The target was an ArsR family transcriptional regulator from Verrucomicrobiota.

Target sequence: MTTAKIDLFTDKQVELSRFARSLSHPARIAIVGLLQESEKMSCSEIVEALPLAQATVSQHLKALRESGLVSGESCGTQVCYSLVPDQIRDFCSEFRKMLGQ

Starting minibinder sequence: DEEEEEELDERIWRIMLRFLIRFAEEIRTAEDEEEAEEIAATILGLLLKALSDIPDLSPEEVLAFAVFFRSMINNISQNVRRNLRRRRRR

Predicted structure:
């Protein structure tokens, strides 16, 4: 952008806001915290580690997967979940670049 | 330079996540809105100090991440506060 009066409500700001909102849920933060410490966890392992019902964990894992923060892959007969570090770093990088112009 | 920027972004993320986790755990113990606000202010102050210690992060970037973090904890606090009984007001 070349104008001095850039509207700060750009598409990029909307995307950053959505990212913040996807993490702004206590259950999702608890799940992300477990996955930060453990490389991979199945849904049942996450359920055992948290005071949350399995249906609730499944709903939040689906939302985290849809936001790109968490991925699922086969590990034996189950699906194991892990954080997507590249997505997280890309978000931080885009945020700094937008503001550090 | 790309490798250094990726390490910086990963460090920022780990710091923010650490304090988000701590906030989410502590806010569950808040009995009223005043206590919730004290927890939020304390955690935000700790985040600001941790980010300011990163030499490659400008003051503008520190402020931007702090504002972003504040938005996230405000949303968390609002969700928790809807379940708090307001009988014990300040």
């Amino acid at each position: 952008m070349t104008t001095a009066k850039i509207d700060l409500f750009t598409d990029k700001q909307v995307e950053l806001s959505r990212f913040a909102r996807s993490l702004s849920h206590p259950a999702r933060i608890a799940i992300v915290g477990l996955l930060q410490e453990s490389e991979k966890m199945s849904c049942s392992e996450i359920v055992e580690a948290l005071p949350l019902a399995q249906a609730t964990v499944s709903q939040h894992l689906k939302a985290l997967r849809e936001s790109g923060l968490v991925s699922g892959e086969s590990c034996g007969t189950q699906v194991c979940y892990s954080l997507v570090p590249d997505q997280i770093r890309d978000f931080c990088s885009e945020f700094r670049k937008m503001l550090g112009q | 330079d790309e490798e250094e920027e990726e390490e910086l972004d990963e460090r920022i993320w780990r710091i923010m996540l650490r304090f988000l986790i701590r906030f989410a755990e502590e806010i569950r113990t808040a009995e009223d809105e005043e206590e919730a606000e004290e927890i939020a202010a304390t955690i935000l102050g700790l985040l600001l100090k941790a980010l300011s210690d990163i030499p490659d992060l400008s003051p503008e970037e520190v402020l931007a991440f702090a504002v972003f973090f504040r938005s996230m904890i405000n949303n968390i606090s609002q969700n928790v506060r809807r379940n708090l009984r307001r009988r014990r007001r300040r």

All structures and binding outcomes described here were computed, and none was checked by experiment.

The first step put asparagine in place of Asp9 in helix 1 of the binder. The starting design served as the template, the best design so far, but had no reliable placement on the target, so Asp9 had no assignable partners. With this edit made, binding was predicted to be comparable. Removing the charge did not settle the placement, and the edit was dropped.

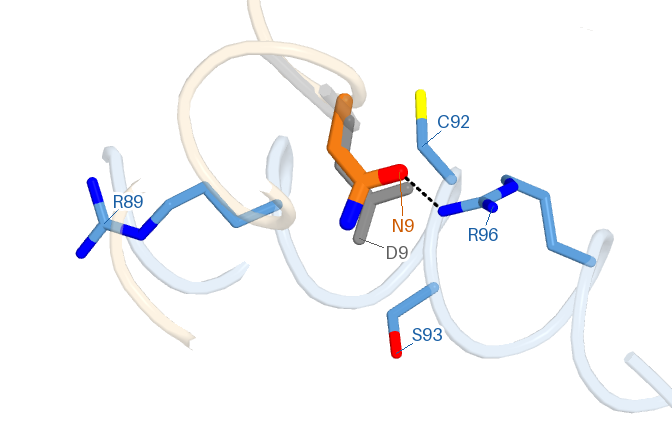
Asparagine (new, orange) in place of Asp9 (old, gray), with target residues Arg89, Cys92, Ser93 and Arg96 in blue. Only one of the repeated predictions is pictured each time, with dashes for its possible hydrogen bonds; some don't hold up in repeat predictions, and the text doesn't count them.

The second step put valine in place of Leu17 in helix 1 and glutamate in place of Asn75 in helix 3, neither with known contacts. Under these edits, the predicted affinity hardly moved. The binder's position remained uncertain, and the template stood.

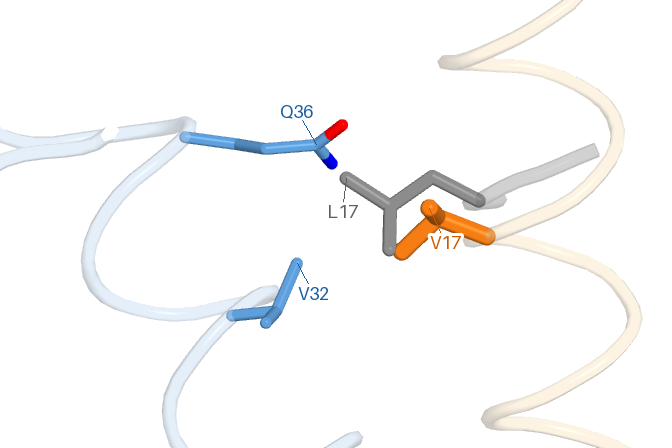
Valine in place of Leu17, with target residues Val32 and Gln36.

The third step put glutamate in place of Leu17 and leucine in place of Phe65 in helix 3, again with no known contacts. In short, binding was likely worse, and both edits were discarded. No dependable complex emerged to explain the loss or assign it to either edit.

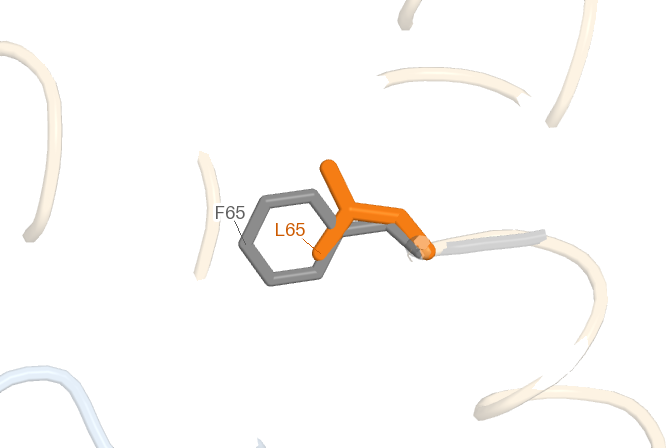
Leucine in place of Phe65, with the old binder laid onto the new pose and no target residue near enough to draw.

The fourth step put methionine in place of Arg14, a helix 1 residue with no assignable partners. When binding was computed for this variant, the result was parity with the template. Trading a positive charge for a flexible nonpolar chain left the placement unresolved, and arginine stayed.

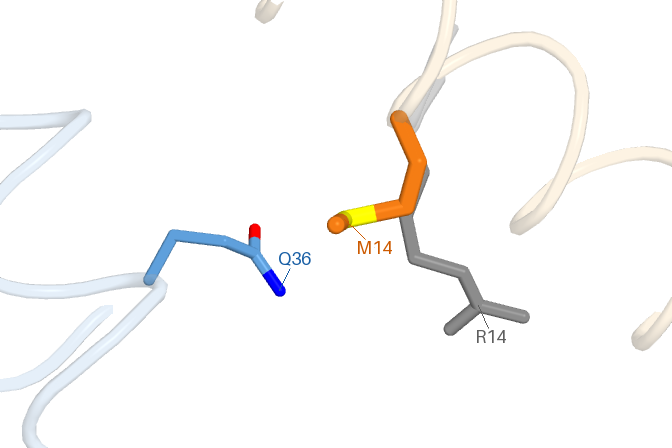
Methionine in place of Arg14, with target residue Gln36.

The fifth step put serine in place of Glu6 in helix 1 and isoleucine in place of Asn79 in helix 3, whose contacts were likewise unknown. Given these edits, predicted binding rose, and the variant became the template. The binder now had a defined position, with Ile79 resting against the target's His25 and Pro26 and Ser6 grazing its Arg89. A nonpolar side chain plausibly suited those two rings better than an amide, although neither edit was tested alone.

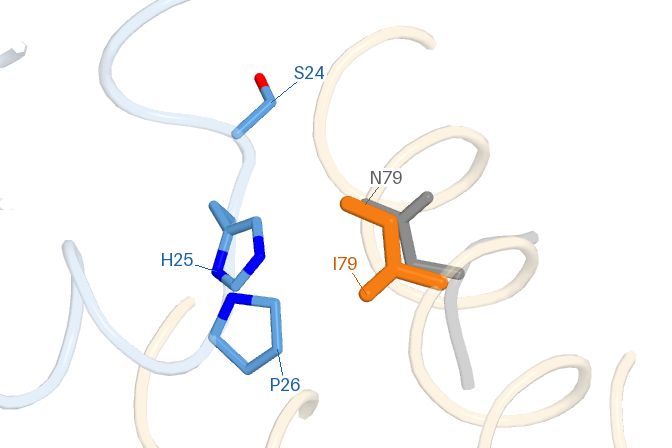
Isoleucine in place of Asn79, with target residues Ser24, His25 and Pro26.

The sixth step put leucine in place of Ile76, which lay in helix 3 against the target's Ser24 and Pro26. The edit rendered the binder less potent in the prediction and was not kept. Leucine retained both partners and added target His25, so the contacts alone did not explain the loss.

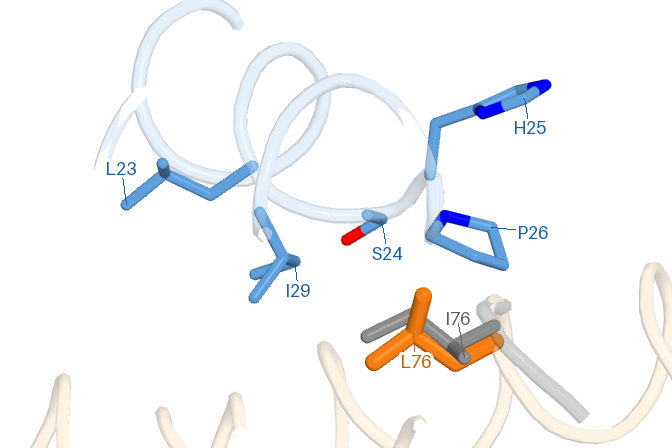
Leucine in place of Ile76, with target residues Leu23, Ser24, His25, Pro26 and Ile29.

The seventh step put glutamine in place of Phe68, whose ring reached from helix 3 to the target's Ala20, Phe91 and Phe95. With this edit made, binding was expected to be far poorer, and the template was retained. The variant could no longer be placed reliably. A polar amide was probably a poor substitute for an aromatic ring on so hydrophobic a patch.

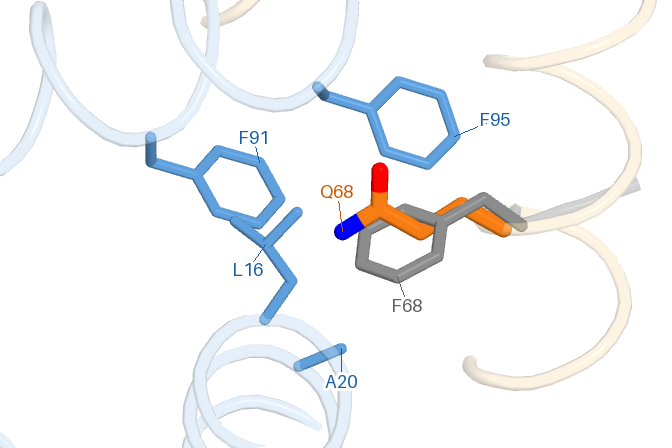
Glutamine in place of Phe68, laid onto the earlier design's pose, with target residues Leu16, Ala20, Phe91 and Phe95.

The eighth step put isoleucine in place of Phe65, which leaned on the target's Phe95 and Arg96. Under this edit, the predicted affinity moved sharply upward, giving a new template. Ile65 kept only Arg96, and binder Phe68 lost target Ala20 and Phe91, but helix 1 gained a hold: Glu5 formed a salt bridge with target Arg96, Ser6 hydrogen-bonded to target Arg89, and Trp13 met target Cys92. The bulky ring may have kept the binder from seating closely, which would explain why the gains appeared away from the edit.

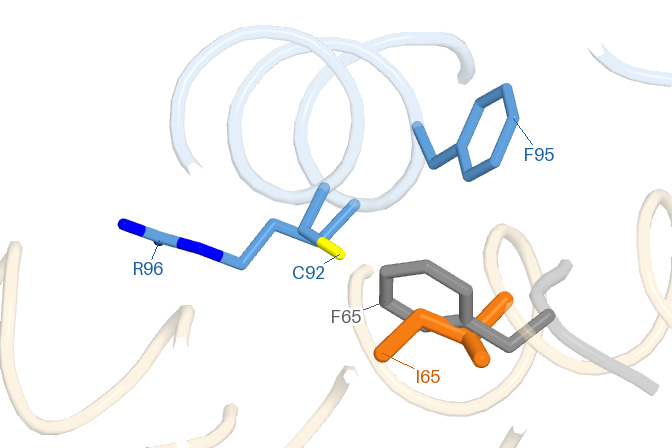
Isoleucine in place of Phe65, with target residues Cys92, Phe95 and Arg96.

The ninth step put asparagine in place of Asp9 and glycine in place of Ala64 in helix 3. Asp9 had touched the target's Arg89, Cys92 and Ser93, with a hydrogen bond to the Ser93 backbone and a salt bridge to Arg96; Ala64 had touched target Arg96 and Leu99. In brief, binding was likely better, and both edits were carried forward.

Asn9 kept the same packing but exchanged both polar links for a hydrogen bond to target Arg96, while Gly64 only brushed target Phe95, Met98 and Leu99. Binder Glu10 gained a salt bridge to target Arg89, and binder Ile12 and Leu57 reached Arg96. Removing a methyl group may have allowed a closer approach, but the credit could not be divided, since Asn9 had been tried alone only before the binder had a defined position.

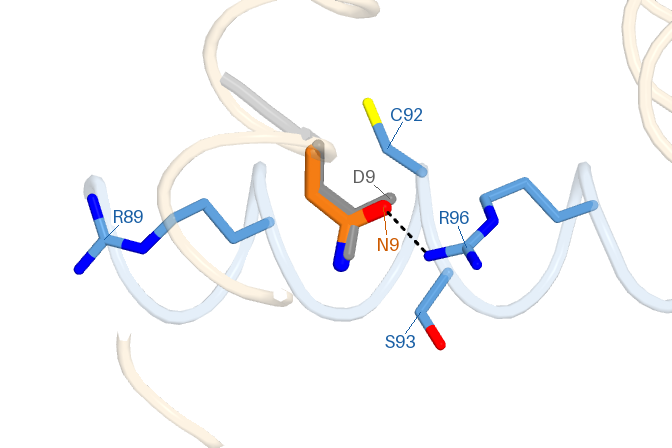
Asparagine in place of Asp9, with target residues Arg89, Cys92, Ser93 and Arg96.

The tenth step put isoleucine in place of Leu17, which now sat against the target's Val32 and Gln36. Modelled binding for this variant showed a loss relative to the template, so leucine stayed. Ile17 had the same partners, while binder Ile12 lost target Cys92 and binder Ile76 gained target Pro26. Branching nearer the backbone may have nudged the helix, though the contacts gave no clear cause.

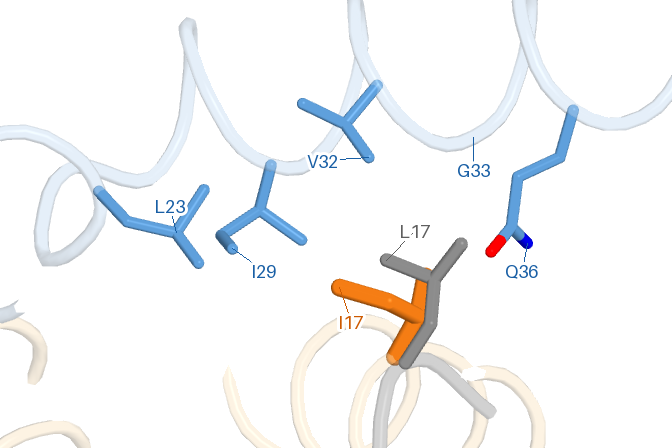
Isoleucine in place of Leu17, with target residues Leu23, Ile29, Val32, Gly33 and Gln36.

The eleventh step put aspartate in place of Glu61, a helix 3 residue that lay along target Arg96 and formed a salt bridge with it. Given this edit, predicted binding dropped, and glutamate was retained. Asp61 preserved those interactions and added a hydrogen bond to target Gln101, but binder Ile65 lost the contact it had by then made with target Phe95. The shorter acid perhaps held its salt bridge at the expense of nearby packing.

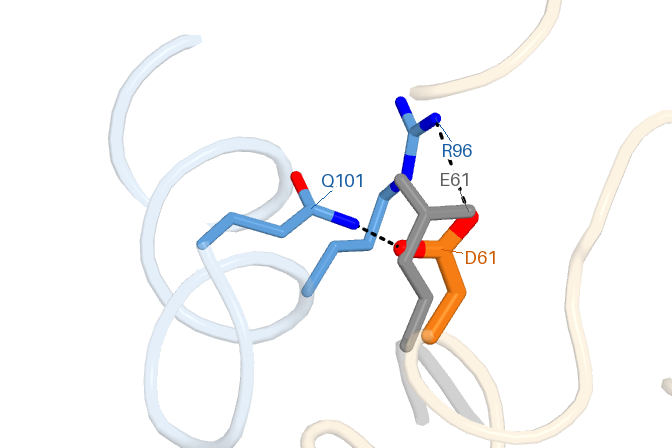
Aspartate in place of Glu61, with target residues Arg96 and Gln101.

The twelfth step put phenylalanine in place of both Trp13 and Ile65. Trp13 had nestled among the target's Leu23, Val32, Ile88 and Cys92 and hydrogen-bonded to its Gln36; Ile65 had touched target Phe95 and Arg96. The pair rendered the binder far less potent in the prediction and was rejected. Phe13 reached only target Phe19 and Ile88, with no hydrogen bond, and Phe65 added target Cys92. Binder Ile12, Met16 and Phe68 lost target Arg96, Phe95 and Leu16, respectively. Both an underfilled pocket at position 13 and crowding at 65 may have contributed.

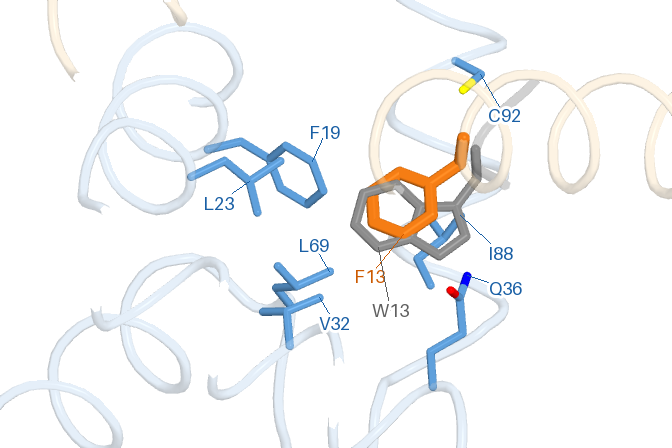
Phenylalanine in place of Trp13, with target residues including Phe19, Leu23, Val32, Gln36, Ile88 and Cys92.

The thirteenth step put phenylalanine in place of both Arg28, a helix 1 residue with no lasting target contact, and Ile65, beside target Phe95 and Arg96. With these edits made, binding was predicted to be far poorer, and neither was kept. Phe28 found no steady partner, and Phe65 kept those of isoleucine. Despite some new packing elsewhere, binder Asn9 and Glu10 lost their links to target Arg89, and Ile12 lost target Arg96. Because the eighth step had isolated position 65, the ring there was the likelier cause.

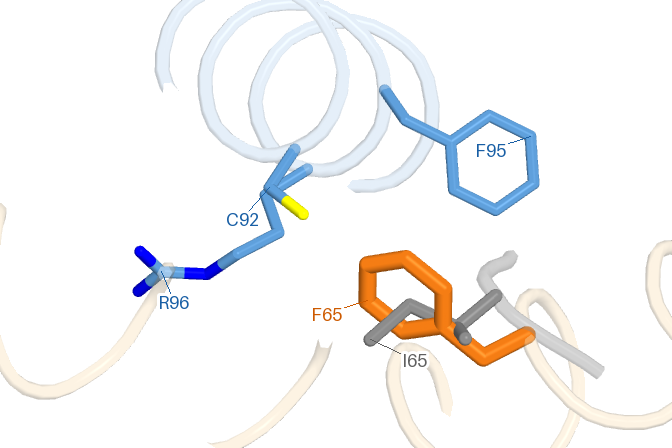
Phenylalanine in place of Ile65, with target residues Cys92, Phe95 and Arg96.

The fourteenth step put phenylalanine in place of Gly64, which skimmed target Phe95, Met98 and Leu99, and valine in place of Ile65, which touched target Phe95 and Arg96. Under these edits, the computed affinity moved steeply downward, and the template stood. No trustworthy placement remained. There was probably too little room for a ring at position 64, although the smaller valine could also have weakened the packing.

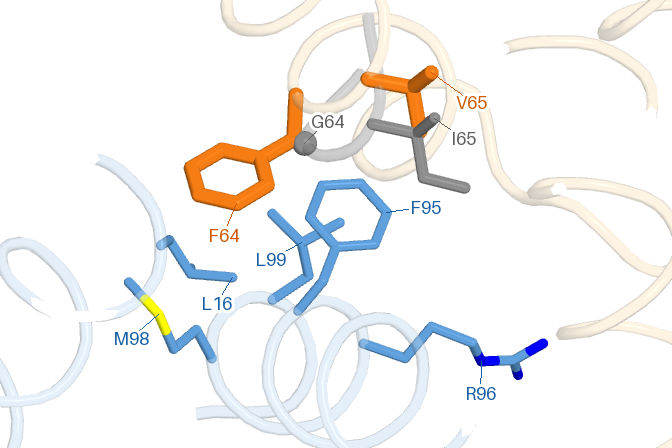
Phenylalanine in place of Gly64 and valine in place of Ile65, with target residues Leu16, Phe95, Arg96, Met98 and Leu99.

The fifteenth step put phenylalanine in place of the pocket residue Trp13 and threonine in place of Ile21, which met target Ile29 from farther along helix 1. In short, binding was likely far worse, and the edits were discarded. The binder lost its defined position. Both edits removed hydrophobic surface from the same helix, and either might have been responsible.

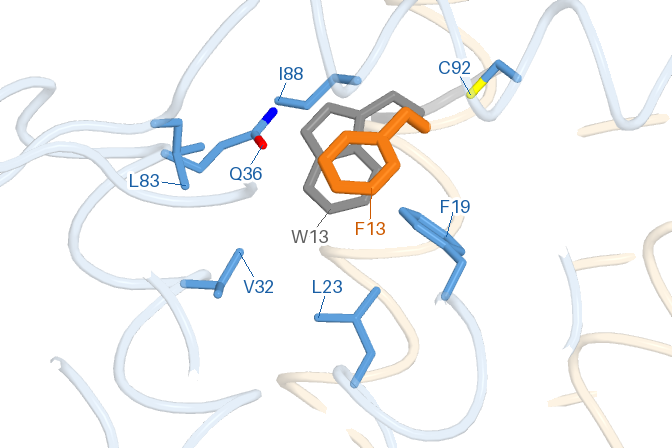
Phenylalanine in place of Trp13, with target residues including Leu23, Val32, Gln36, Leu83, Ile88 and Cys92.

The sixteenth step put tyrosine in place of Trp13, in that same pocket, and valine in place of Met72, which extended from helix 3 to target Ala20 and Leu23. Computed binding for this variant showed a large loss relative to the template, which was retained. The complex again could not be modelled with confidence. Tyrosine may have failed to mimic the larger indole, or valine may have lacked methionine's reach.

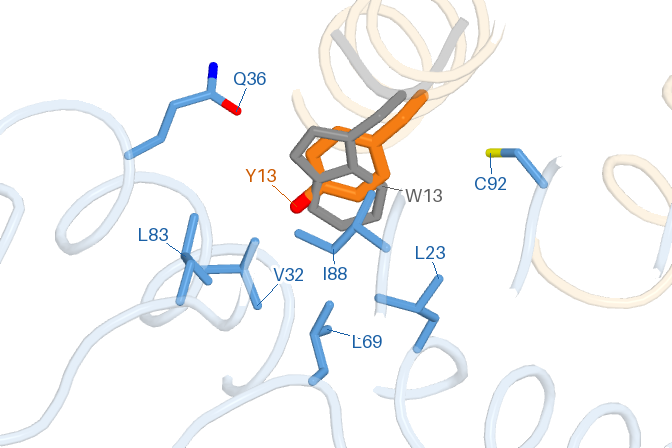
Tyrosine in place of Trp13, with target residues including Leu23, Val32, Gln36, Ile88 and Cys92.

The seventeenth step edited helix 1, with isoleucine in place of Leu8, which touched target Arg96, and asparagine in place of Glu10, which formed a salt bridge with target Arg89. Given these edits, predicted binding stayed about level, and the template was unchanged. Ile8 only grazed Arg96, while Asn10 lay against Arg89 and hydrogen-bonded to it. The neutral amide may have made up for the lost charge pair.

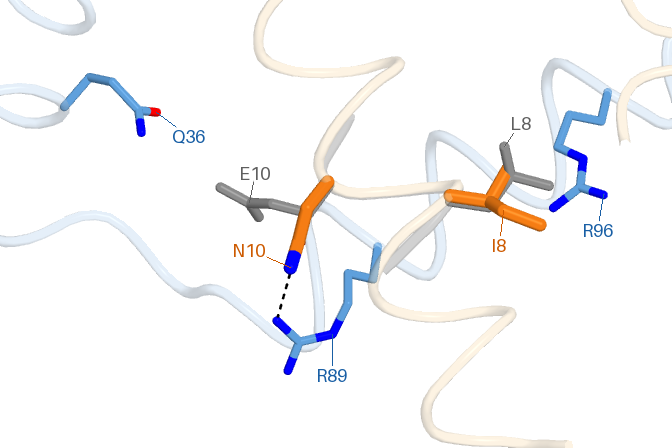
Asparagine in place of Glu10 and isoleucine in place of Leu8, with target residues Gln36, Arg89 and Arg96.

The best design overall was the template from the ninth step, predicted to bind far better than the start. It carried serine in place of Glu6, asparagine in place of Asp9, glycine in place of Ala64, isoleucine in place of Phe65 and isoleucine in place of Asn79.

Final sequence: DEEEESELNERIWRIMLRFLIRFAEEIRTAEDEEEAEEIAATILGLLLKALSDIPDLSPEEVLGIAVFFRSMINNISQIVRRNLRRRRRR

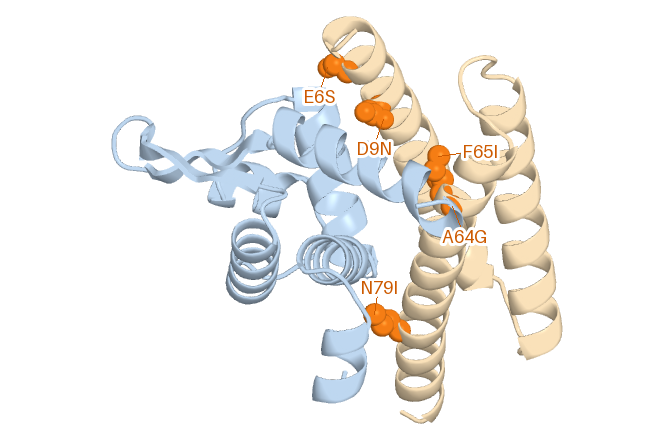
The whole final complex, with the target pale blue, the binder pale orange and side chains that differ from the start as orange spheres.

The predictions favored a binder that presented a hydrophobic face along helices 1 and 3. At its center were two aromatic residues: tryptophan at 13, filling the pocket of target Leu23, Val32, Ile88 and Cys92 while bonding to Gln36, and phenylalanine at 68, against target Leu16, Ala20, Phe95 and Met98. The binder's Leu17, Ile21 and Met72 extended this face, and isoleucines at 76 and 79 covered the target from Ser24 to Pro26. Beside target Phe95, the favored pairing was glycine at 64 with isoleucine at 65.

The target's arginines were best matched by polar partners: binder Glu5, Asn9 and Glu61 for Arg96, and binder Ser6 and Glu10 for Arg89, with asparagine apparently tolerated at 10. The predictions disfavored phenylalanine at 65, glutamine at 68, a shorter acid at 61, and exchanges between leucine and isoleucine at 17 and 76. They also argued against smaller rings at 13 and bulk at 64, although that evidence came only from paired edits.